# Nanobody substitutions against a Cytophagales GNAT-family acetyltransferase

The target was a GNAT-family acetyltransferase from Cytophagales.

Target sequence: MSFKTETLEPSNNHSETILSDITQFLFTHLGKYGDPANDIRKAINYALSTEQGKGGRVLAMRDEAKDNQLIGAVVLNETEMEDYMPENILVYIAVHEGYRGAGIGKKLVETALKMVNGSVALHVEHDNPAKRLYERLGFTNKYLEMRWQASN

Starting nanobody, numbered sequentially along the chain: QVQLVESGGGLVQAGGSLRLSCTASGYSIKGFNVAWYRQAPGKERELVAAINDKGDTLYADSVKGRFTISRDNTKNTVSLQMDSLKPEDTAVYYCNALLVISPILEAKNFWGQGTQVTVSS

Modelled complex:
């Protein structure tokens, strides 16, 4: 099987069809870890924005043997910070359910880390089995995230 | 194993309506992403509508405003209301249930047998 990773960079010229396909892929394959499709699209738009203070990368992994079927996606947002805050946030990552157990999740994370400059932070839910994979890849759980929810 | 049974397909004239139903047995669909796909003769299977376990929905552009997906976890059922049907909506419609254990490591995927929808002009 031949897998190819495409990196989308900030630009005003990305096809709406491609961005919708990635949004649909992430909506489908994130399951209970996902967000409404509009929120996923906001993160993609942030990553691909040419506006000052925004930016990032979107990775799409495809199976060339299956008509370039989308099999993995990552959204990374640049923070415009450094040192005291990580330079990048990995906001979304998913692998097609039919491609589990082939090490594709690990490969996709490794590719994302090589594609950006600086440190990468991410959030992983307590019950998400991928936490052990991130730890093996060198992520550390140094701080607890505490959220205060604004409500009406 | 989860078994998915589609119903509600049939023949309808253009402009008409149908309501598809997907009922699961053997396991609760709570926690699953459930979707309707369709496949016309000679074409690839395509996503029509999806609903996640939180109730968020996603629609293909070709059906937005005409189709409505909904779920009832107490009846273990997902429905697709199809209004303003067009001949190009003619296809076999499949129910799919996806349980994502990890977005990058593990998921479980189940398909129904399909139900035919035919829209005559």
């Amino acid at each position: 099987m031949s897998f190819k990773t495409e990196t989308l960079e900030p630009s005003n010229n990305h096809s709406e069809t491609i961005l919708s396909d990635i949004t649909q892929f992430l909506f489908t394959h994130l399951g209970k870890y996902g967000d409404p499709a509009n929120d996923i699209r906001k993160a993609i738009n942030y990553a691909l924005s040419t506006e000052q203070g925004k930016g990032g990368r979107v990775l799409a992994m495809r199976d060339e043997a299956k008509d370039n079927q989308l099999i993995g996606a990552v959204v990374l947002n640049e923070t415009e910070m450094e040192d005291y805050m990580p330079e990048n946030i990995l906001v979304y990552i998913a692998v097609h359910e039919g491609y589990r157990g082939a090490g594709i999740g690990k490969k996709l994370v490794e590719t994302a880390l090589k594609m950006v400059n600086g440190s990468v932070a991410l959030h992983v839910e307590h019950d998400n089995p991928a936490k052990r994979l991130y730890e093996r890849l060198g992520f550390t759980n140094k701080y607890l995230e505490m959220r205060w929810q604004a409500s009406n | 194993q989860v078994q998915l049974v589609e119903s509600g397909g049939g023949l309808v004239q253009a402009g008409g309506s149908l309501r598809l139903s997907c009922t699961a047995s053997g396991y609760s669909i709570k926690g699953f992403n459930v979707a309707w796909y369709r496949q016309a003769p000679g074409k690839e299977r395509e996503l029509v509508a999806a609903i996640n376990d939180k109730g968020d929905t996603l629609y293909a552009d070709s059906v937005k405003g005409r189709f409505t997906i909904s779920r009832d976890n107490t009846k273990n059922t997902v429905s697709l209301q199809m209004d303003s049907l067009k001949p190009e909506d003619t296809a076999v419609y499949y129910c799919n249930a996806l349980l994502v254990i990890s977005p990058i490591l593990e998921a479980k995927n189940f398909w129904g047998q399909g139900t035919q929808v035919t829209v005559s002009s």

All structures were computed, and every statement about binding rests on a prediction for the modelled interface, not on a measurement.

## Trial 1: V100I

V100I, in the binder's CDR3, lowered predicted affinity relative to the starting design. Val100 had packed against the target's Leu30, Gly31 and Tyr33. Isoleucine kept Leu30 and Gly31 but touched His29 in place of Tyr33, suggesting that one extra carbon disturbed a close fit.

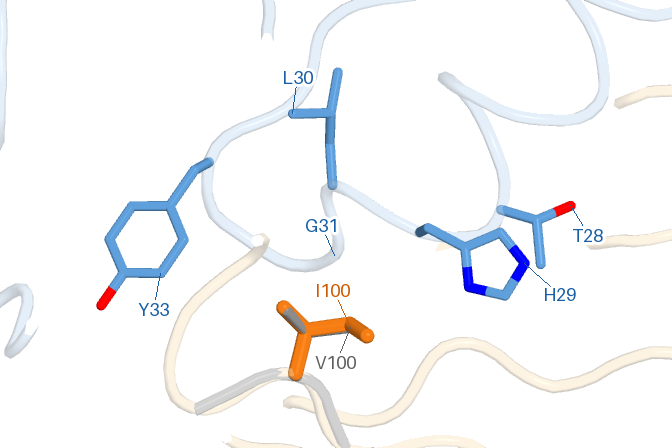
V100I near target Leu30 and Tyr33, with the old side chain gray, the new one orange and target residues blue. Only one of the repeated predictions is pictured each time, with dashes for its possible hydrogen bonds; the description keeps to bonds found in a majority of the models.

## Trial 2: L105W

Predicted affinity fell with L105W in CDR3. Leu105 had rested on the target's helical Pro129 and Ala130, and tryptophan kept both while also reaching Leu133. The contacts did not explain the decline, and the starting design remained the best so far.

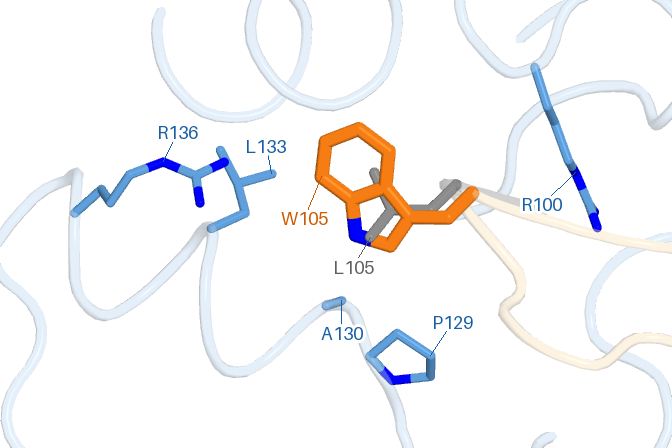
L105W near target Pro129, Ala130 and Leu133.

## Trial 3: L98F

The CDR3 substitution L98F caused a large drop in predicted affinity. Leu98 had packed against target Thr28 and Glu97, whereas the variant could not be placed reliably on the target. A rigid aromatic ring may have been the wrong shape for this space.

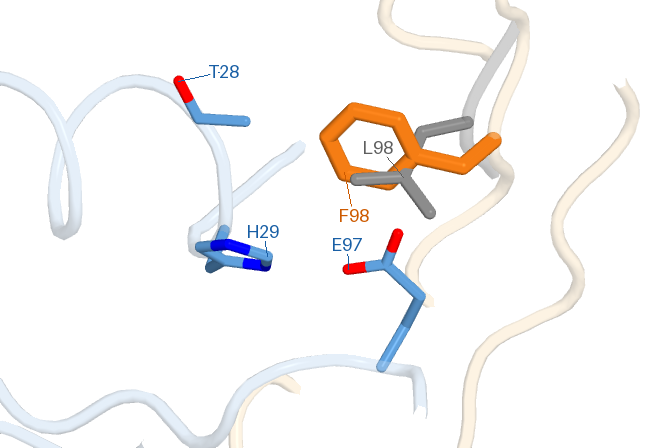
L98F near target Thr28, His29 and Glu97.

## Trial 4: I101A

With I101A, also in CDR3, predicted affinity was much lower. Ile101 had lain against target Pro129 and hydrogen-bonded through its backbone to target Tyr33. The variant's binding mode was uncertain. Since alanine retains the same backbone groups, the loss probably reflected the missing nonpolar bulk.

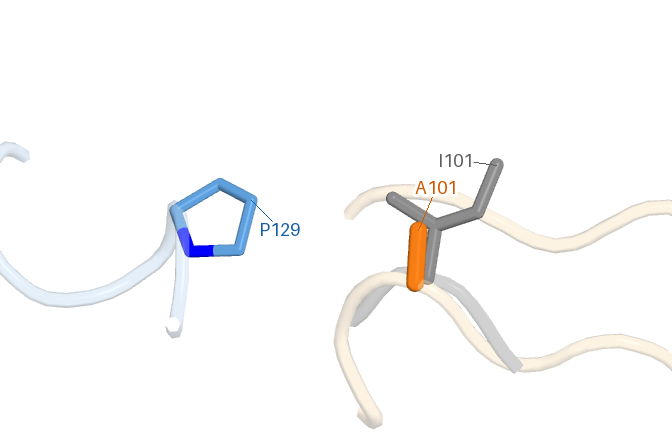
I101A beside target Pro129.

## Trial 5: A107V

A107V in CDR3 sharply reduced predicted affinity. Ala107 had only grazed the target's Glu97 and Arg100, and no dependable complex emerged with valine. A branched, nonpolar side chain may have crowded these charged residues or altered the shape of the binder's loop.

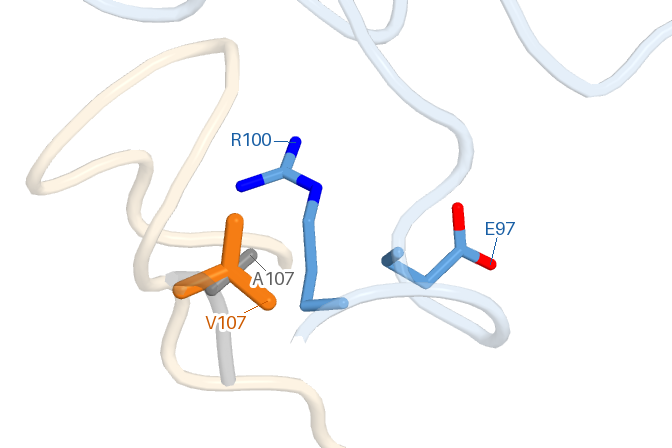
A107V near target Glu97 and Arg100.

## Trial 6: L58K

Predicted affinity fell steeply after the CDR2 substitution L58K. Leu58 had covered Gln24 and Phe27 on a target helix, and the lysine variant had no well-defined position. Placing a charge against this partly aromatic surface probably sacrificed hydrophobic packing.

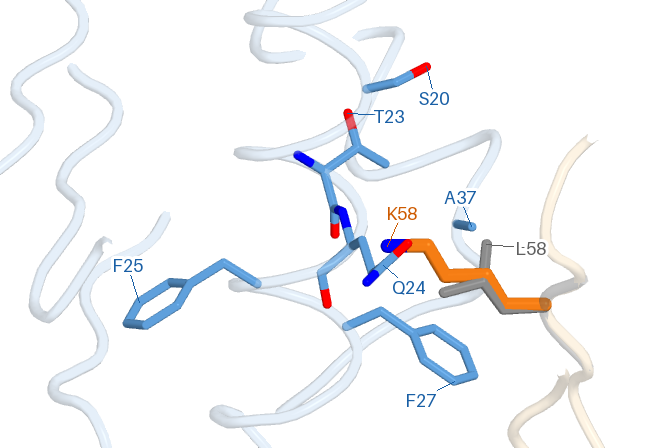
L58K, laid onto the earlier design's pose, near target Gln24 and Phe27.

## Trial 7: S102V

S102V, in CDR3, left predicted affinity far lower. Ser102 had sat against target Pro129, and the variant could not be modelled in place with confidence. Although valine might seem a good partner for proline, the position may have needed serine's small size or its hydroxyl.

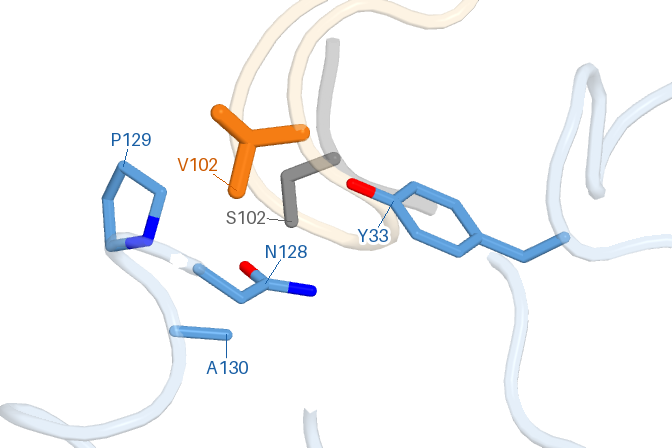
S102V near target Asn128 and Pro129.

## Trial 8: K54I

Predicted affinity declined with K54I in CDR2. Lys54 had formed a hydrogen bond to the backbone of Gly34 in a target loop. Isoleucine, whose side chain cannot donate such a bond, made no lasting contact with the target, which plausibly accounted for the decline.

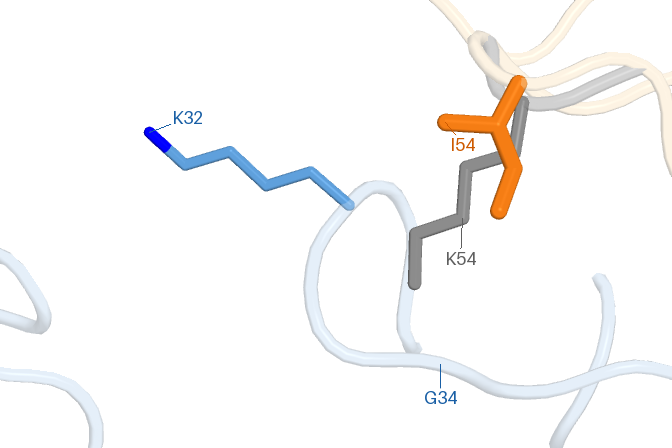
K54I near target Lys32 and Gly34.

## Trial 9: L105R

The CDR3 substitution L105R gave lower predicted affinity. Leucine's packing on target Pro129 and Ala130 disappeared, and the arginine lay close to the target's Arg132 and Arg136. Charge repulsion and lost packing probably outweighed a new contact between binder Ile104 and target Leu133.

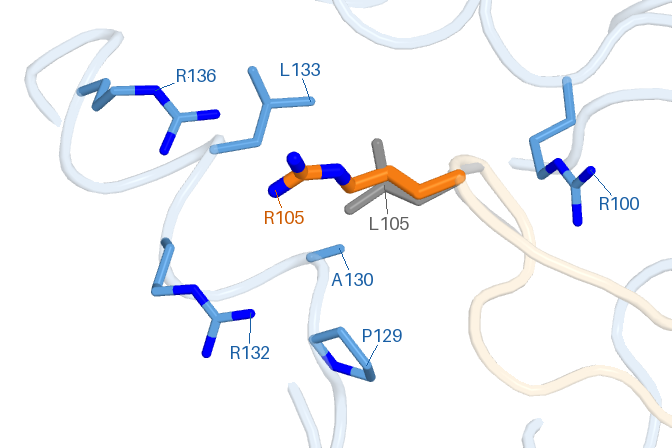
L105R near target Pro129, Arg132 and Arg136.

## Trial 10: I101T

I101T in CDR3 reduced predicted affinity, though less than alanine had. The variant gave no trustworthy arrangement, so the fate of Ile101's contacts with target Tyr33 and Pro129 was unknown. Threonine keeps isoleucine's branching but is shorter and polar, so both results suggested a need for a substantial hydrophobic side chain.

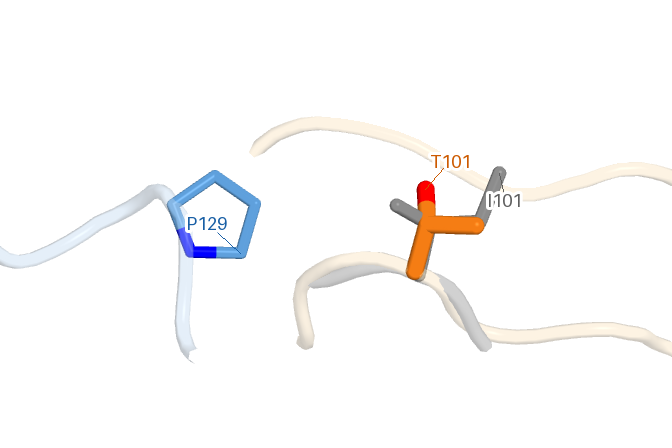
I101T beside target Pro129.

## Trial 11: D56I

Predicted affinity was lower with D56I in CDR2. Isoleucine touched target Phe27 and Pro36, just as Asp56 had. However, binder Ala50 and Asn52 lost their packing on Phe27, and binder Asn33 lost its hydrogen bond to that residue's backbone. The substitution appeared to unsettle its neighbors without reaching any new partner.

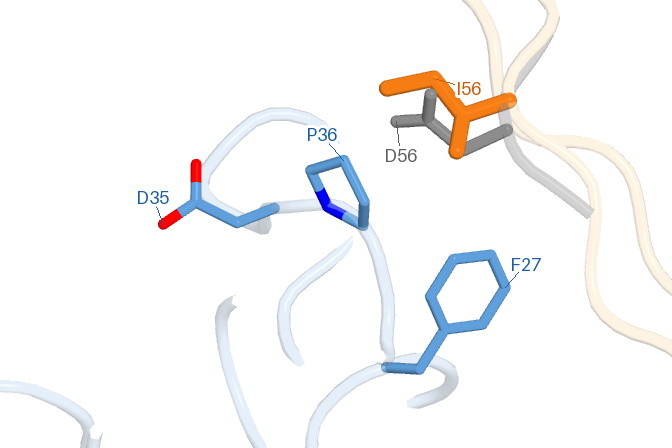
D56I near target Phe27 and Pro36.

## Trial 12: V100H

V100H in CDR3 brought a large fall in predicted affinity. Where valine had nestled against target Leu30, Gly31 and Tyr33, histidine left the complex poorly defined. Its larger, polar ring probably fitted badly in a site where even isoleucine had been unfavorable.

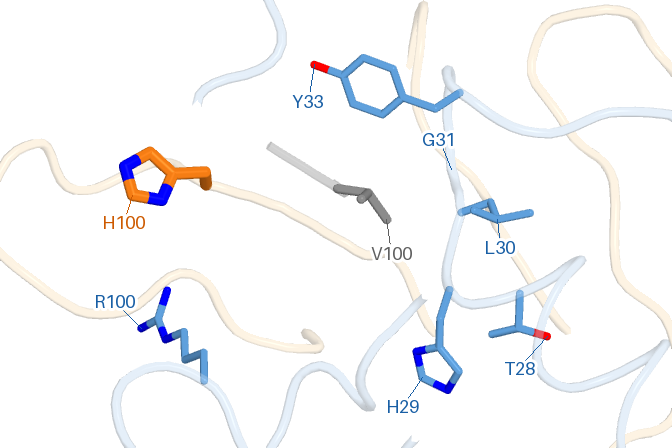
V100H, laid onto the earlier design's pose, near target Leu30, Gly31 and Tyr33.

## Trial 13: L98N

Predicted affinity dropped markedly with L98N in CDR3. No reliable model showed whether Leu98's contacts with target Thr28 and Glu97 survived. Asparagine is near leucine in size but polar, so this result and L98F together suggested that both aliphatic character and shape mattered. The starting design was still the best so far.

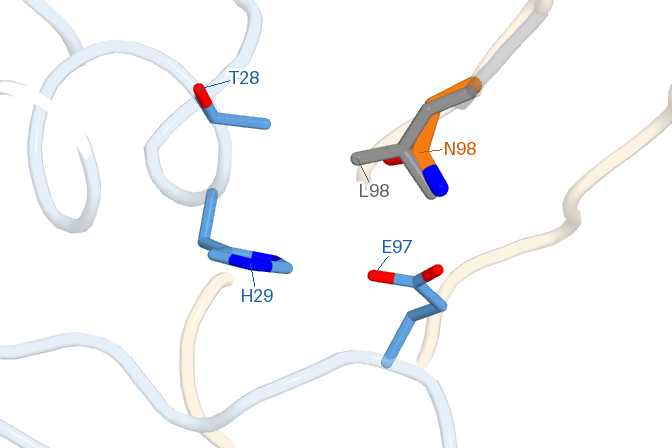
L98N near target Thr28 and Glu97.

## Trial 14: N33L

Predicted affinity rose with N33L in CDR1. Asn33 had hydrogen-bonded to the backbone of target Phe27 and Thr28 and touched Gly31. Leucine gave up those bonds and packed against the same residues, while binder Leu98 lost contact with Thr28. Burying nonpolar surface here was probably worth more than the hydrogen bonds, which form only at the cost of displacing water. N33L was carried forward in the best design so far.

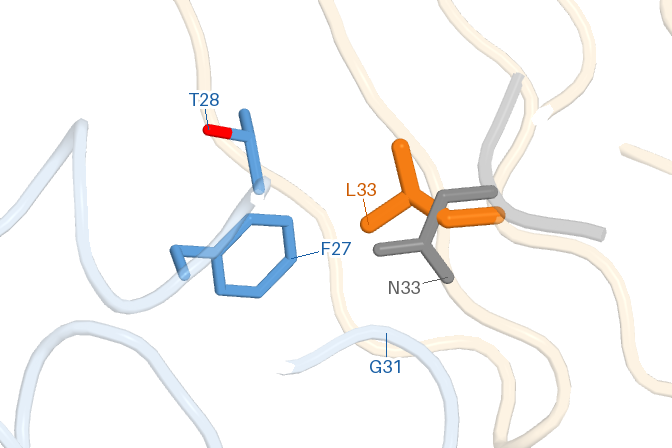
N33L near target Phe27, Thr28 and Gly31.

## Trial 15: V100P

Adding V100P in CDR3 made predicted affinity much lower than that of the N33L design. Valine's packing on target Leu30, Gly31 and Tyr33 gave way to an uncertain binding mode. Proline restricts the backbone and removes its amide hydrogen, which may have distorted the loop. Like isoleucine and histidine, it apparently could not reproduce valine's fit.

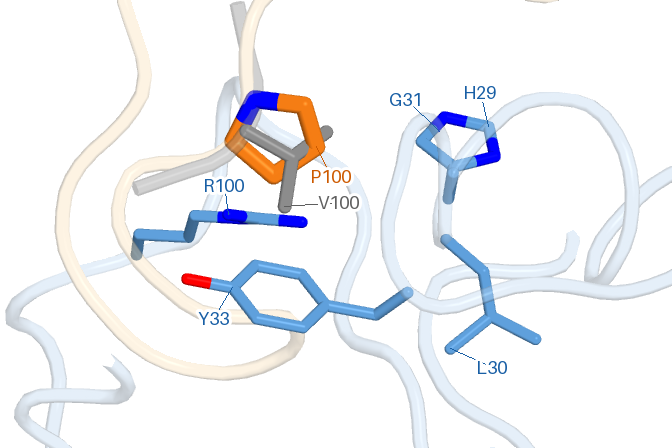
V100P near target Leu30, Gly31 and Tyr33.

## Trial 16: N52Y

N52Y in CDR2 greatly lowered predicted affinity from the N33L level. Asn52 had packed on target Phe27, and the tyrosine variant could not be positioned with any certainty. Aromatic rings can stack, but binder Leu33, Ala50, Asp56 and Leu58 already surrounded Phe27 and probably left too little room.

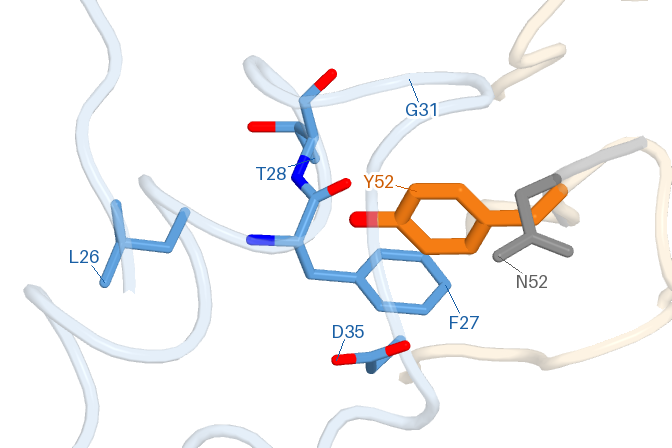
N52Y, laid onto the earlier design's pose, near target Phe27 and Gly31.

## Trial 17: L105A

Against the N33L design, predicted affinity fell with L105A in CDR3. Alanine lost leucine's packing on target Pro129 and Ala130 and only brushed target Arg100 and Gly101. Binder Ile104 gained contacts with target Gly105 and Leu133, but binder Ser102 lost a hydrogen bond to target Asn128. Taken with the tryptophan and arginine results, this pointed to a preference for a medium-sized hydrophobic residue.

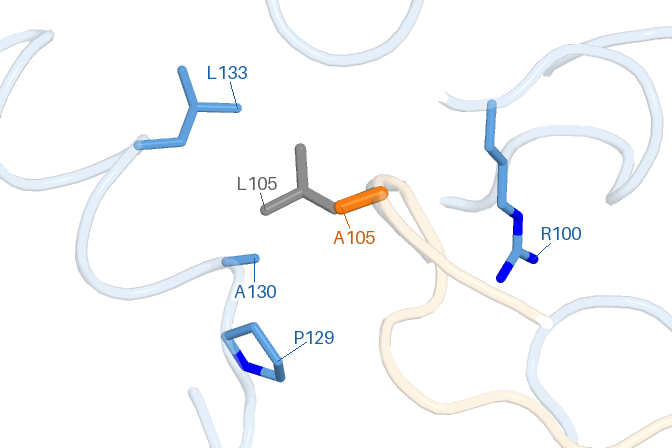
L105A near target Arg100, Pro129 and Ala130.

## Trial 18: A107S

A107S in CDR3 raised predicted affinity above that of the N33L design. In that design Ala107 had packed on target Arg100, and serine kept this contact while adding a hydrogen bond. Binder Leu105 also gained a backbone-to-backbone hydrogen bond with target Gly101, although the backbones of binder Ser102 and Glu106 lost their bonds to Arg100. A small hydroxyl-bearing side chain seemed to suit this charged spot, where valine had been strongly disfavored. The substitution was kept.

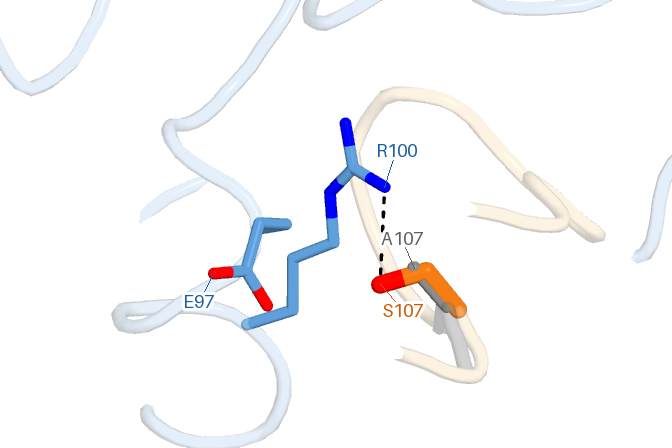
A107S near target Glu97 and Arg100.

## Final design: N33L/A107S

The best design overall was N33L/A107S. Its predicted affinity was much higher than that of the starting nanobody, and its interface was modelled with moderate confidence.

Final sequence: QVQLVESGGGLVQAGGSLRLSCTASGYSIKGFLVAWYRQAPGKERELVAAINDKGDTLYADSVKGRFTISRDNTKNTVSLQMDSLKPEDTAVYYCNALLVISPILESKNFWGQGTQVTVSS

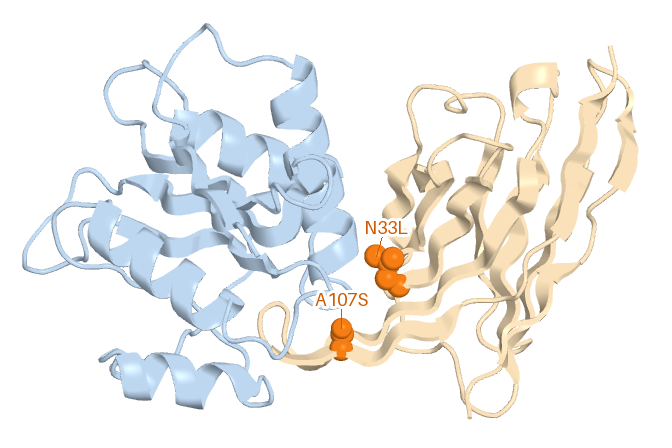
The final complex, with the target pale blue, the binder pale orange and the side chains changed by N33L/A107S as orange spheres.

## What the target wants from a binder

The predictions favored close packing around target Phe27, with leucine at binder positions 33 and 58 and the compact Asn52 and Asp56 left in place. Nearby, binder position 54 did better with lysine, which could hydrogen-bond to the backbone of target Gly34.

In CDR3, the predictions favored aliphatic side chains of particular sizes: Leu98 against target Glu97, Val100 against target Leu30 and Tyr33, and Ile101 and Leu105 against target Pro129. Serine was preferred at binder positions 102 and 107, where it hydrogen-bonded to target Asn128 and Arg100, respectively. Binder Pro103 and Ile104 lay against the target strand containing Ala94 and Val95, and binder Asn109 hydrogen-bonded to target Glu97. These positions were never varied, so their importance was inferred from contacts alone.

The changes to avoid, by these predictions, were large rings at binder positions 52, 98, 100 and 105, proline at 100, and branched nonpolar residues at 54, 56, 102 and 107. Polar replacements at 58, 98 and 101, truncation at 101 and 105, and positive charge near target Arg132 and Arg136 were also disfavored. Added hydrophobicity raised predicted affinity only at binder position 33, where leucine replaced a polar residue of similar size that already lay against the target.